# Side-chain variants of a nanobody against a CRISPR-associated endonuclease

The target is a CRISPR-associated endonuclease, or possibly one domain of it, and the binder is a nanobody (VHH). All structures and binding effects here are predictions, not measurements, and may be mistaken.

Target sequence: MIKRKVTTDWIVRQIREGKAYRFYLTSDWQKVRDAKKAKEHYECERCRAVGKYSPCEAVHHKLYLKVRPDLALDINNLECLCKDCHYKEHHKYEPKKLKDEFAERW

Starting nanobody: EVQLVESGGRLVRTGGSLRLSCAASGRTSSIVKIGWFRQAPGKEREVVAAIHWLLDETWHADFVKGRFTISRDNAKNTVYLQMNSLKPEDTAVYYCAALAADPDFKLKTYWGQGTQVTVSS

Predicted structure:
């Protein structure tokens, strides 16, 4: 666990150095992640929206770390997902066209 | 909402240089990327260069690498495309585009009106 105050500038430096994974090792991330899980009652938000229950397995950035590093610790930029929904989110995307590439998350 | 206004397109000779400008206004703090696209007659619009707003990283398509350079002026919310060693094949309408996050944390693309660049032999 990295015990430091996480700032946008620090995150940007980690990304530029190819060390973005360090953000997820910080205590600041772990605190906001756990707060988000508790806020959503440890449930997958997408399953709950259709009247189903699945446990939250991962907390996902709506706007990815490389896209908006300044929103990395914003609880409103987080979503609780079960294993299946998390898998679908990370595999729904296939940038094949110029327009799609520009509209991609970074 | 983000508004984009391009300028600088004109007729130039082969081998000449030209600088395009794109002025951004509105919710500019929501911008993730700004870039340049071009569209030649009868062809699909293609990305030329882009700059990531917060990371300050630039990208250039292979067909313009070494000849075109994207840059920005933070004080004026303006992005530039410096175009050197122009060829007739660079003739196109050049569009500025911005990828910006809306309040619902979704990405949306905003387009300028375009500026015509014509390269003569």
């Amino acid at each position: 666990m990295i015990k430091r105050k996480v700032t946008t500038d620090w995150i940007v430096r980690q990304i530029r150095e190819g060390k973005a994974y360090r953000f997820y090792l910080t205590s600041d991330w772990q605190k906001v992640r756990d707060a988000k899980k508790a806020k959503e009652h440890y449930e997958c938000e997408r399953c709950r929206a259709v009247g189903k229950y699945s446990p939250c397995e991962a907390v996902h950035h709506k706007l990815y770390l490389k896209v908006r590093p300044d929103l990395a610790l914003d609880i409103n930029n987080l979503e609780c997902l079960c294993k299946d929904c998390h898998y679908k989110e990370h595999h729904k995307y296939e940038p094949k066209k110029l327009k799609d590439e520009f509209a991609e998350r970074w | 909402e983000v508004q984009l206004v391009e300028s600088g397109g004109r007729l130039v000779r082969t081998g000449g240089s030209l600088r395009l400008s794109c002025a951004a206004s509105g919710r500019t703090s929501s911008i993730v990327k700004i870039g340049w696209f071009r569209q030649a007659p009868g062809k699909e619009r293609e990305v030329v260069a882009a700059i990531h707003w917060l990371l300050d990283e630039t990208w250039h398509a292979d067909f313009v690498k070494g000849r075109f350079t994207i840059s920005r002026d933070n004080a004026k919310n303006t992005v530039y495309l410096q175009m050197n060693s122009l060829k007739p094949e660079d003739t196109a309408v050049y569009y500025c585009a911005a990828l910006a996050a809306d309040p619902d944390f979704k990405l949306k693309t905003y387009w300028g009106q375009g500026t015509q660049v014509t390269v003569s032999s």

Residues are numbered sequentially along each chain, not by an antibody scheme. The site on the target combines a helical patch (V12, I15 and R16), loop residues between K62 and N77, and the end of the chain around F102 and W106.

In the starting model, the nanobody's CDR1 sets V32 against target V67 and R68, and K33 against target F102 and W106. In CDR2, H52 and L54 meet the target's loops while L55 reaches its helix. CDR3 residues F105 and L107 lie around target L63, and A97, L99 and T109 join framework F37 around target F102. Each candidate is built on and compared with the working design, the best variant so far.

## F105Y

F105Y is predicted to stabilize the complex. This CDR3 phenylalanine rests against target K62, L63, L71, N76 and N77. Tyrosine keeps those neighbors and also reaches target D74, forming a hydrogen bond. The added hydroxyl probably accounts for the gain, giving the carboxylate a partner without sacrificing ring packing. Y105 enters the working design.

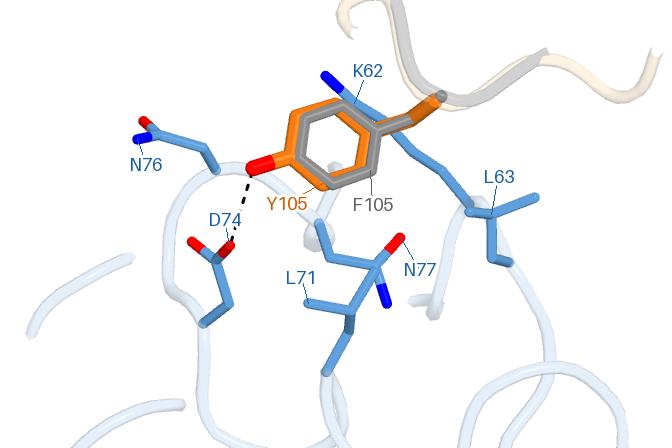
Binder mutation F105Y, with the old side chain in gray, the new one in orange, and target K62, L63, L71, D74, N76 and N77 in blue. The close-ups each come from a single predicted structure, whose polar contacts are dashed; the text goes by what most predictions agree on, which may be fewer bonds.

## L54R + A97F

L54R + A97F is computed to be strongly unfavorable and is dropped. Binder L54 lies along target R68, P69 and D70, while A97 has no consistent contact in the working design. The candidate cannot be placed reliably on the target, so its contacts are unknown. Arginine might be repelled by target R68, or phenylalanine might crowd the base of CDR3, but the effects cannot be separated.

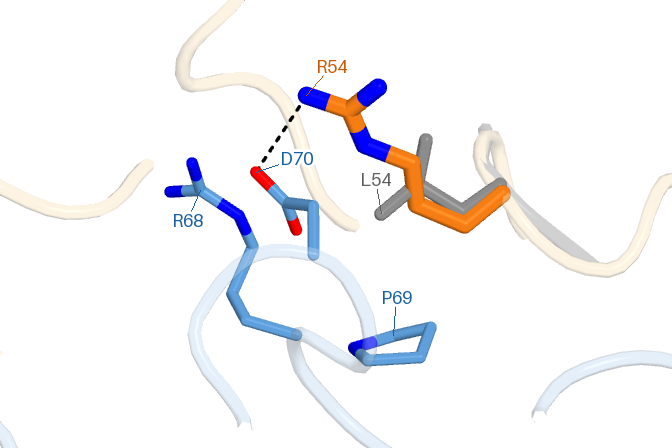
Binder mutation L54R beside target R68, P69 and D70.

## V32Y + L55G

Together, V32Y + L55G are predicted to destabilize the complex severely. Binder V32 contacts target V67 and R68. Binder L55 touches target V12, I15 and K66, and its backbone hydrogen-bonds to target R16. No dependable model of the new complex emerges. Glycine removes a hydrophobic side chain from the helical patch, and tyrosine may be too large for the valine's space. Either could be responsible, and neither is kept.

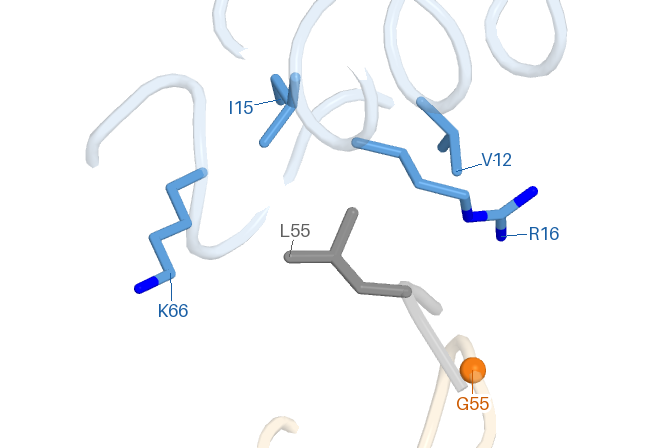
Binder mutation L55G with target V12, I15, R16 and K66.

## K33I + L55T

The pair K33I + L55T is computed to be unfavorable, so the working design stands. Binder K33 lies against target F102 and W106 and hydrogen-bonds to the backbone of target R105, a bond that an isoleucine side chain cannot make. Threonine offers target V12 and I15 a shorter, more polar partner than leucine. Both explanations are tentative because the candidate's binding geometry is uncertain.

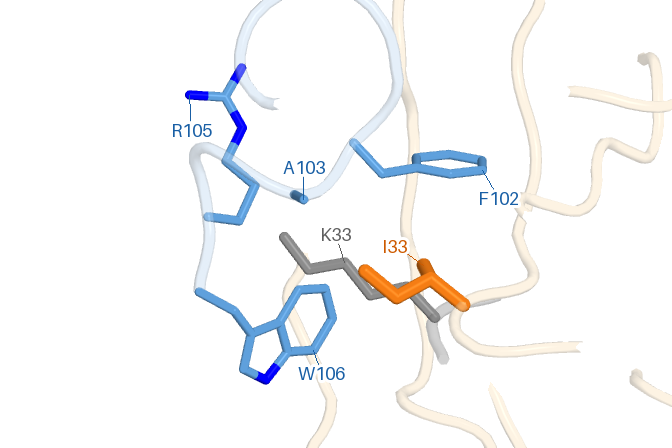
Binder mutation K33I near target F102, A103, R105 and W106.

## E57M + D102T

E57M + D102T is computed to be favorable. In CDR2, E57 only grazes target R16 and K66, whereas methionine settles against that arginine, and the backbone of binder D56 gains a hydrogen bond to it. Binder position 102, in CDR3, makes no lasting contact before or after. Methionine may suit the aliphatic stem of the arginine, though an indirect contribution from D102T is possible. Both mutations are carried forward.

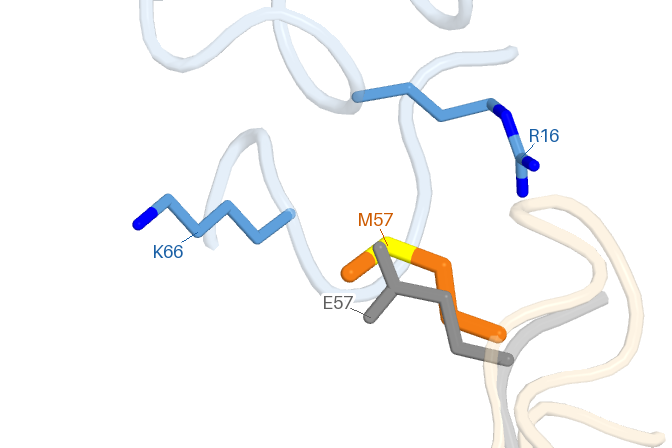
Binder mutation E57M beside target R16 and K66.

## Y105G

Y105G is predicted to destabilize the complex greatly. It removes the ring that lies among target K62, L63, L71, N76 and N77, along with the hydroxyl that bonds to target D74, and the nanobody no longer has a well-defined placement. Lost packing and a more flexible CDR3 are plausible causes. The working design keeps its tyrosine.

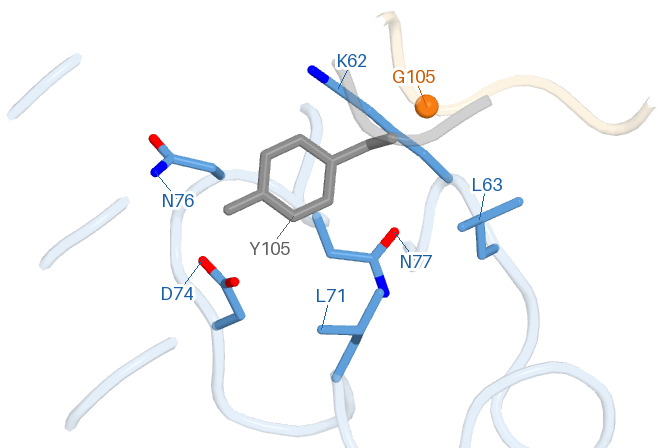
Binder mutation Y105G among target K62, L63, L71, D74, N76 and N77.

## L54I + Y105G

The combination L54I + Y105G is computed to be highly unfavorable and is set aside. Isoleucine moves the side-chain branch closer to the backbone, opposite target R68, P69 and D70, but there is no trustworthy structure to show the consequence. Since Y105G alone carries a large penalty, this candidate says little about binder position 54.

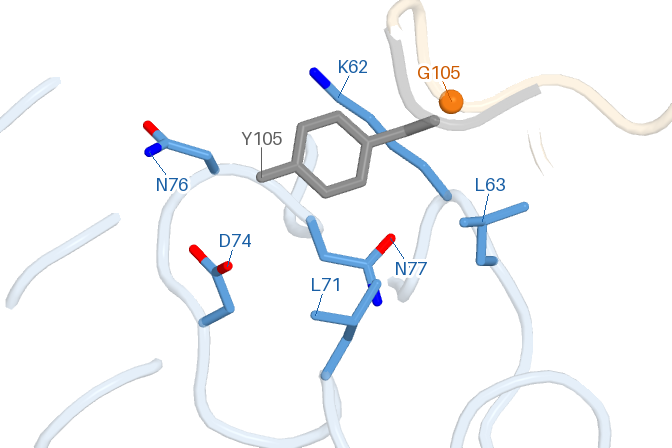
The Y105G mutation of this pair, with target K62, L63, L71, D74, N76 and N77.

## L55Y + Y105V

L55Y + Y105V is predicted to destabilize the complex markedly. The bound arrangement is unresolved, leaving only the old contacts as a guide. Valine at binder position 105 lacks both the broad ring and the hydrogen bond donor for target D74. Tyrosine at binder position 55 may fit poorly where leucine meets target V12 and I15. Their shares of the loss are unknown, and both are discarded.

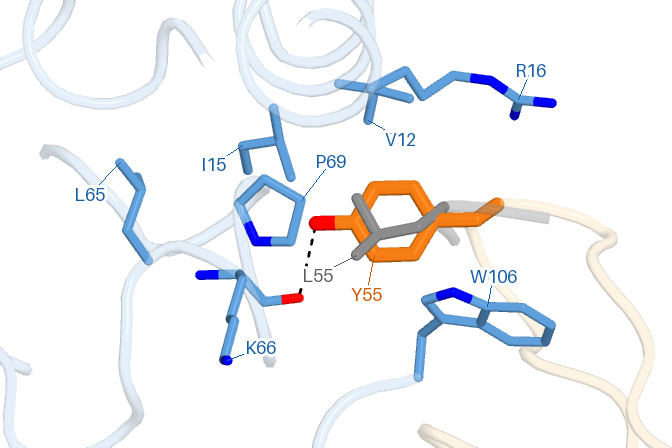
Binder mutation L55Y with target V12, I15, R16, L65, K66, P69 and W106.

## L55V

On its own, L55V is computed to be unfavorable. Valine keeps the contact with target I15 and the backbone hydrogen bond to target R16, but no longer reaches target V12. Binder H52 also loses a hydrogen bond to the backbone of target V67. Hydrophobic character alone seems insufficient: leucine's extra length may be needed to span the patch and seat CDR2. Leucine stays.

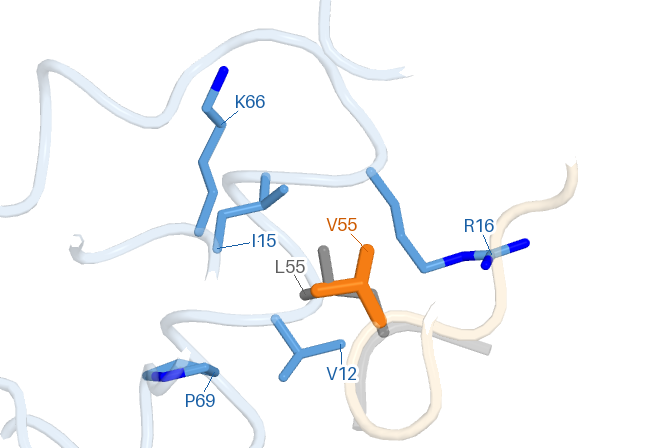
Binder mutation L55V with target V12, I15, R16, K66 and P69.

## A101L + Y105F

A101L + Y105F is predicted to destabilize the complex strongly and is not adopted. In CDR3, A101 just brushes target L63 and R68, and the candidate gives no clear picture of where leucine would go. Returning to phenylalanine gives up the hydroxyl that bonds to target D74. That reversal probably explains part of the loss, and crowding by the leucine may add to it.

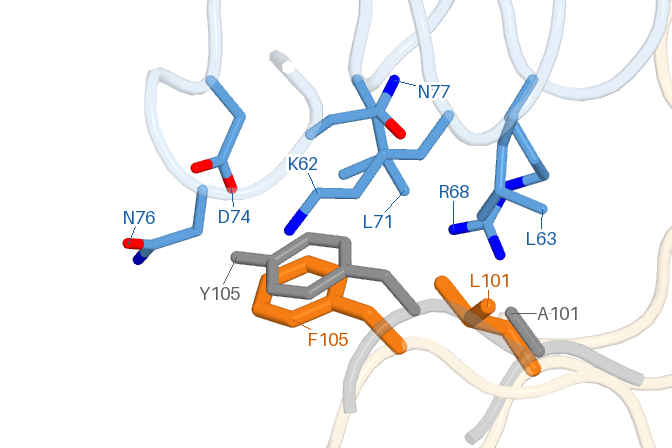
Binder mutations A101L + Y105F with target K62, L63, R68, L71, D74, N76 and N77.

## L55K

L55K is computed to be very unfavorable. Lysine still touches target V12 but loses target I15 and the backbone bond to target R16. Binder H52 lets go of the backbone of target K66 and V67, and binder A50 parts from target F102. A new backbone hydrogen bond from binder S30 to target R68 does not compensate. A positive charge on a hydrophobic patch next to an arginine likely displaces CDR2, and the mutation is dropped.

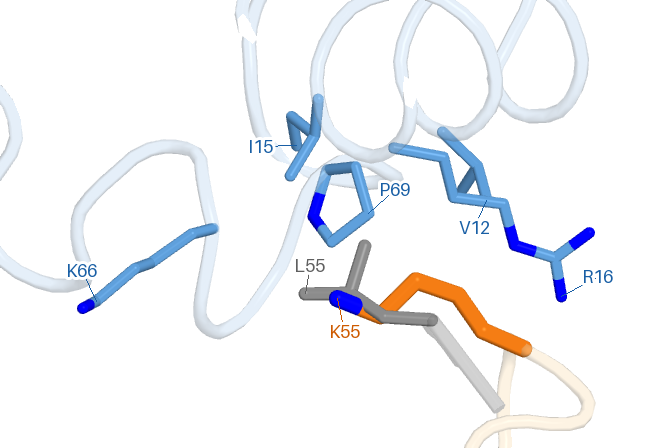
Binder mutation L55K with target V12, I15, R16, K66 and P69.

## D56L

D56L is predicted to leave stability about the same. The backbone hydrogen bond from this CDR2 position to target R16 gives way to a glancing contact. Binder L54, M57 and L107 lose their packing against target R68, R16 and V67, respectively, while binder K33 gains a hydrogen bond to the backbone of target F102. These shifts do not readily explain a neutral result. The working design retains D56.

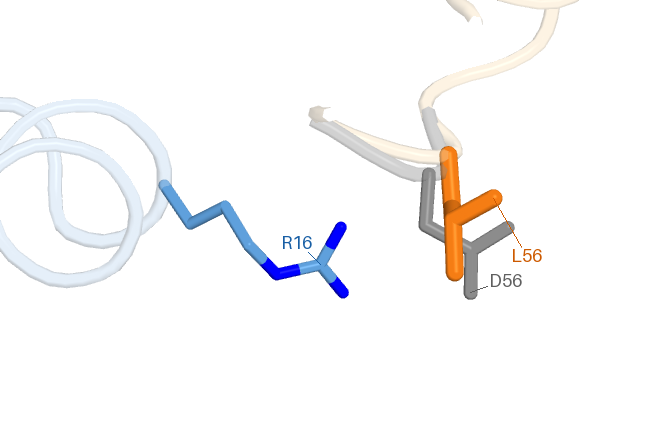
Binder mutation D56L beside target R16.

## L107F

L107F is predicted to destabilize the complex substantially and is rejected. Phenylalanine meets target L63 and V67 just as leucine does, but other contacts change. Binder Y105 loses its packing against target L71 and D74, and binder D56 loses its backbone bond to target R16, although binder W59 picks up target R105. The larger ring may shift the nanobody enough to disturb the nearby tyrosine.

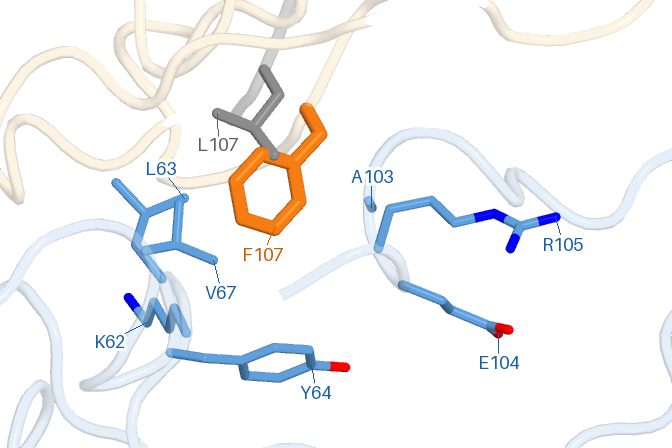
Binder mutation L107F with target K62, L63, Y64, V67, A103, E104 and R105.

## S30Q

S30Q is computed to be roughly neutral. This CDR1 serine has no persistent partner, while glutamine reaches far enough to hydrogen-bond to target R68. The bond may only repay the cost of ordering a flexible side chain and displacing water from it. The working design is unchanged.

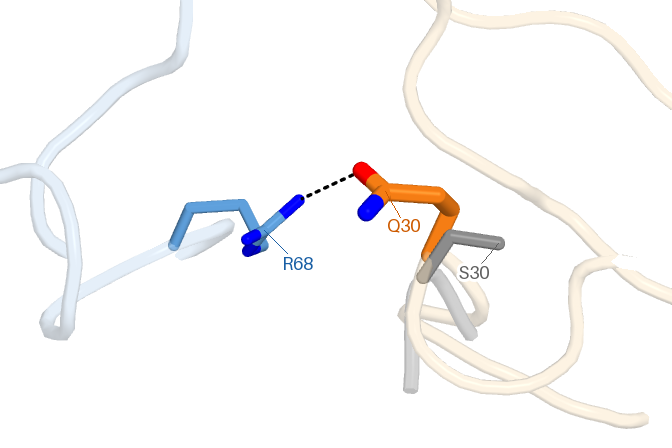
Binder mutation S30Q beside target R68.

## S30G + W53L

S30G + W53L is predicted to stabilize the complex. Binder G30 only skims target R68, and CDR2 position 53 has no sustained contact as either tryptophan or leucine. The new packing appears elsewhere, between binder W59 and target A103 and W106. Smaller side chains may let the nanobody's loops settle differently, though neither mutation can be credited alone. Both join the working design.

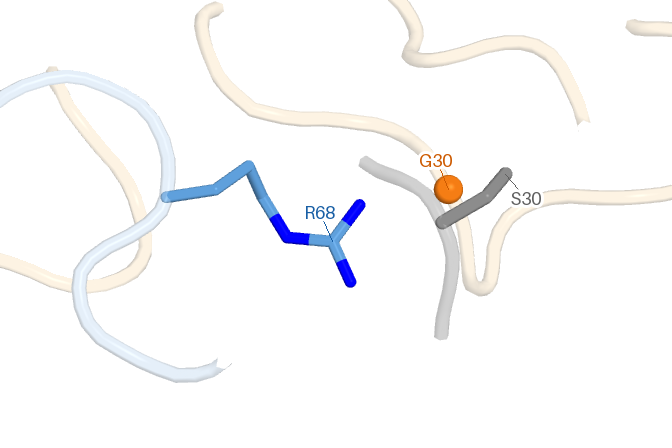
Binder mutation S30G beside target R68.

## A101L

By itself, A101L is computed to be strongly unfavorable. Alanine makes only light contact with target L63 and R68, yet with leucine no convincing bound structure is found. A light contact evidently need not mean spare room: the larger side chain may collide with the target or distort CDR3. This penalty could also account for much of the A101L + Y105F result. Alanine remains.

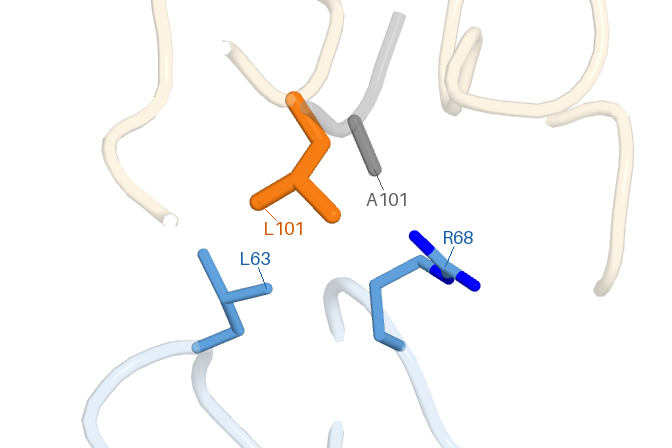
Binder mutation A101L near target L63 and R68.

## V32I + H52N

V32I + H52N is predicted to destabilize the complex sharply and is not kept. Isoleucine preserves the contacts with target V67 and R68. Asparagine stays against target W106 but lacks histidine's hydrogen bonds to the backbone of target K66 and V67. Those bonds may depend on the reach and geometry of the imidazole ring, although extra bulk at binder position 32 could also contribute to the loss.

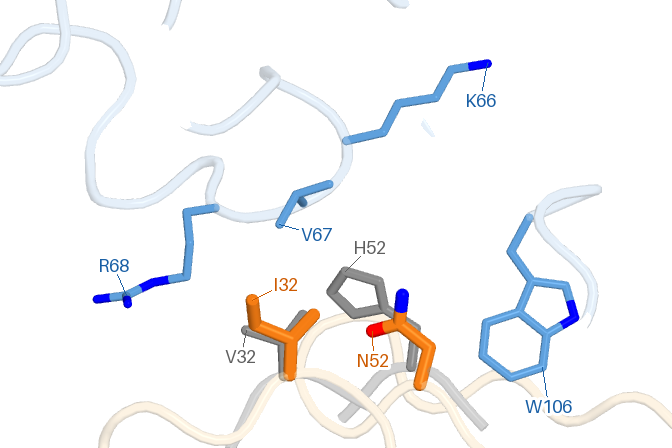
Binder mutations V32I + H52N with target K66, V67, R68 and W106.

## H52I + D56W

H52I + D56W is computed to be highly unfavorable and is discarded. Isoleucine touches target W106, but its side chain cannot hydrogen-bond to target K66 or V67. Binder W56 maintains the backbone bond to target R16, while binder T109 loses target F102. The missing histidine bonds, shared with the previous candidate, are the likeliest cause, but a cost from the tryptophan is not excluded.

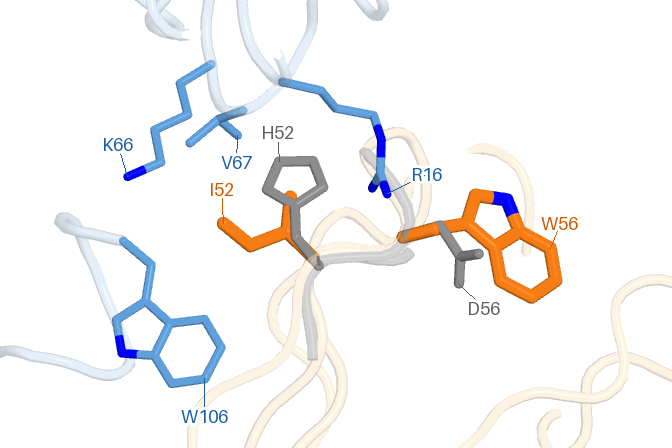
Binder mutations H52I + D56W with target R16, K66, V67 and W106.

## The resulting design

The best design of the series carries S30G + W53L + E57M + D102T + F105Y. It is computed to be far more favorable than the starting nanobody, and its interface is modelled with moderate confidence.

Final nanobody: EVQLVESGGRLVRTGGSLRLSCAASGRTSGIVKIGWFRQAPGKEREVVAAIHLLLDMTWHADFVKGRFTISRDNAKNTVYLQMNSLKPEDTAVYYCAALAATPDYKLKTYWGQGTQVTVSS

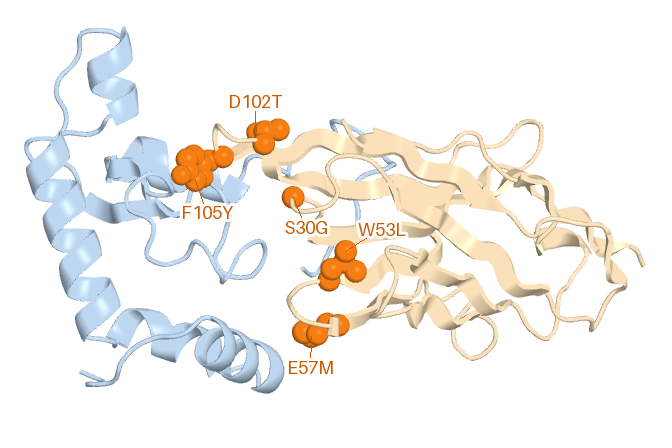
The whole final complex, with the target in pale blue, the binder in pale orange, and side chains that differ from the start as orange spheres.

## What this target wants from a binder

The clearest preferences come from single mutations. The predictions favor tyrosine at binder position 105, with its ring against the target loop and its hydroxyl bonded to target D74. They favor leucine at binder position 55, spanning target V12 and I15, over a shorter valine and especially over a charged lysine. In CDR3, they also prefer leucine to phenylalanine at 107 and alanine to leucine at 101.

Paired mutations give less certain support to binder H52, which bonds to the backbone of target K66 and V67, and to binder M57 against target R16. Binder G30 + L53 is favored as a pair, perhaps for an indirect effect. Binder V32, K33, L54 and A97 change only in unfavorable pairs, so keeping them is a cautious choice, as is preserving the packing around target F102 and W106.

The predictions argue against removing the binder's ring at 105, placing a positive charge on the target's helical patch, or adding bulk at binder positions 101 and 107. They favor a new hydrogen bond most clearly when it comes from a side chain that is already well packed and leaves the surrounding contacts intact.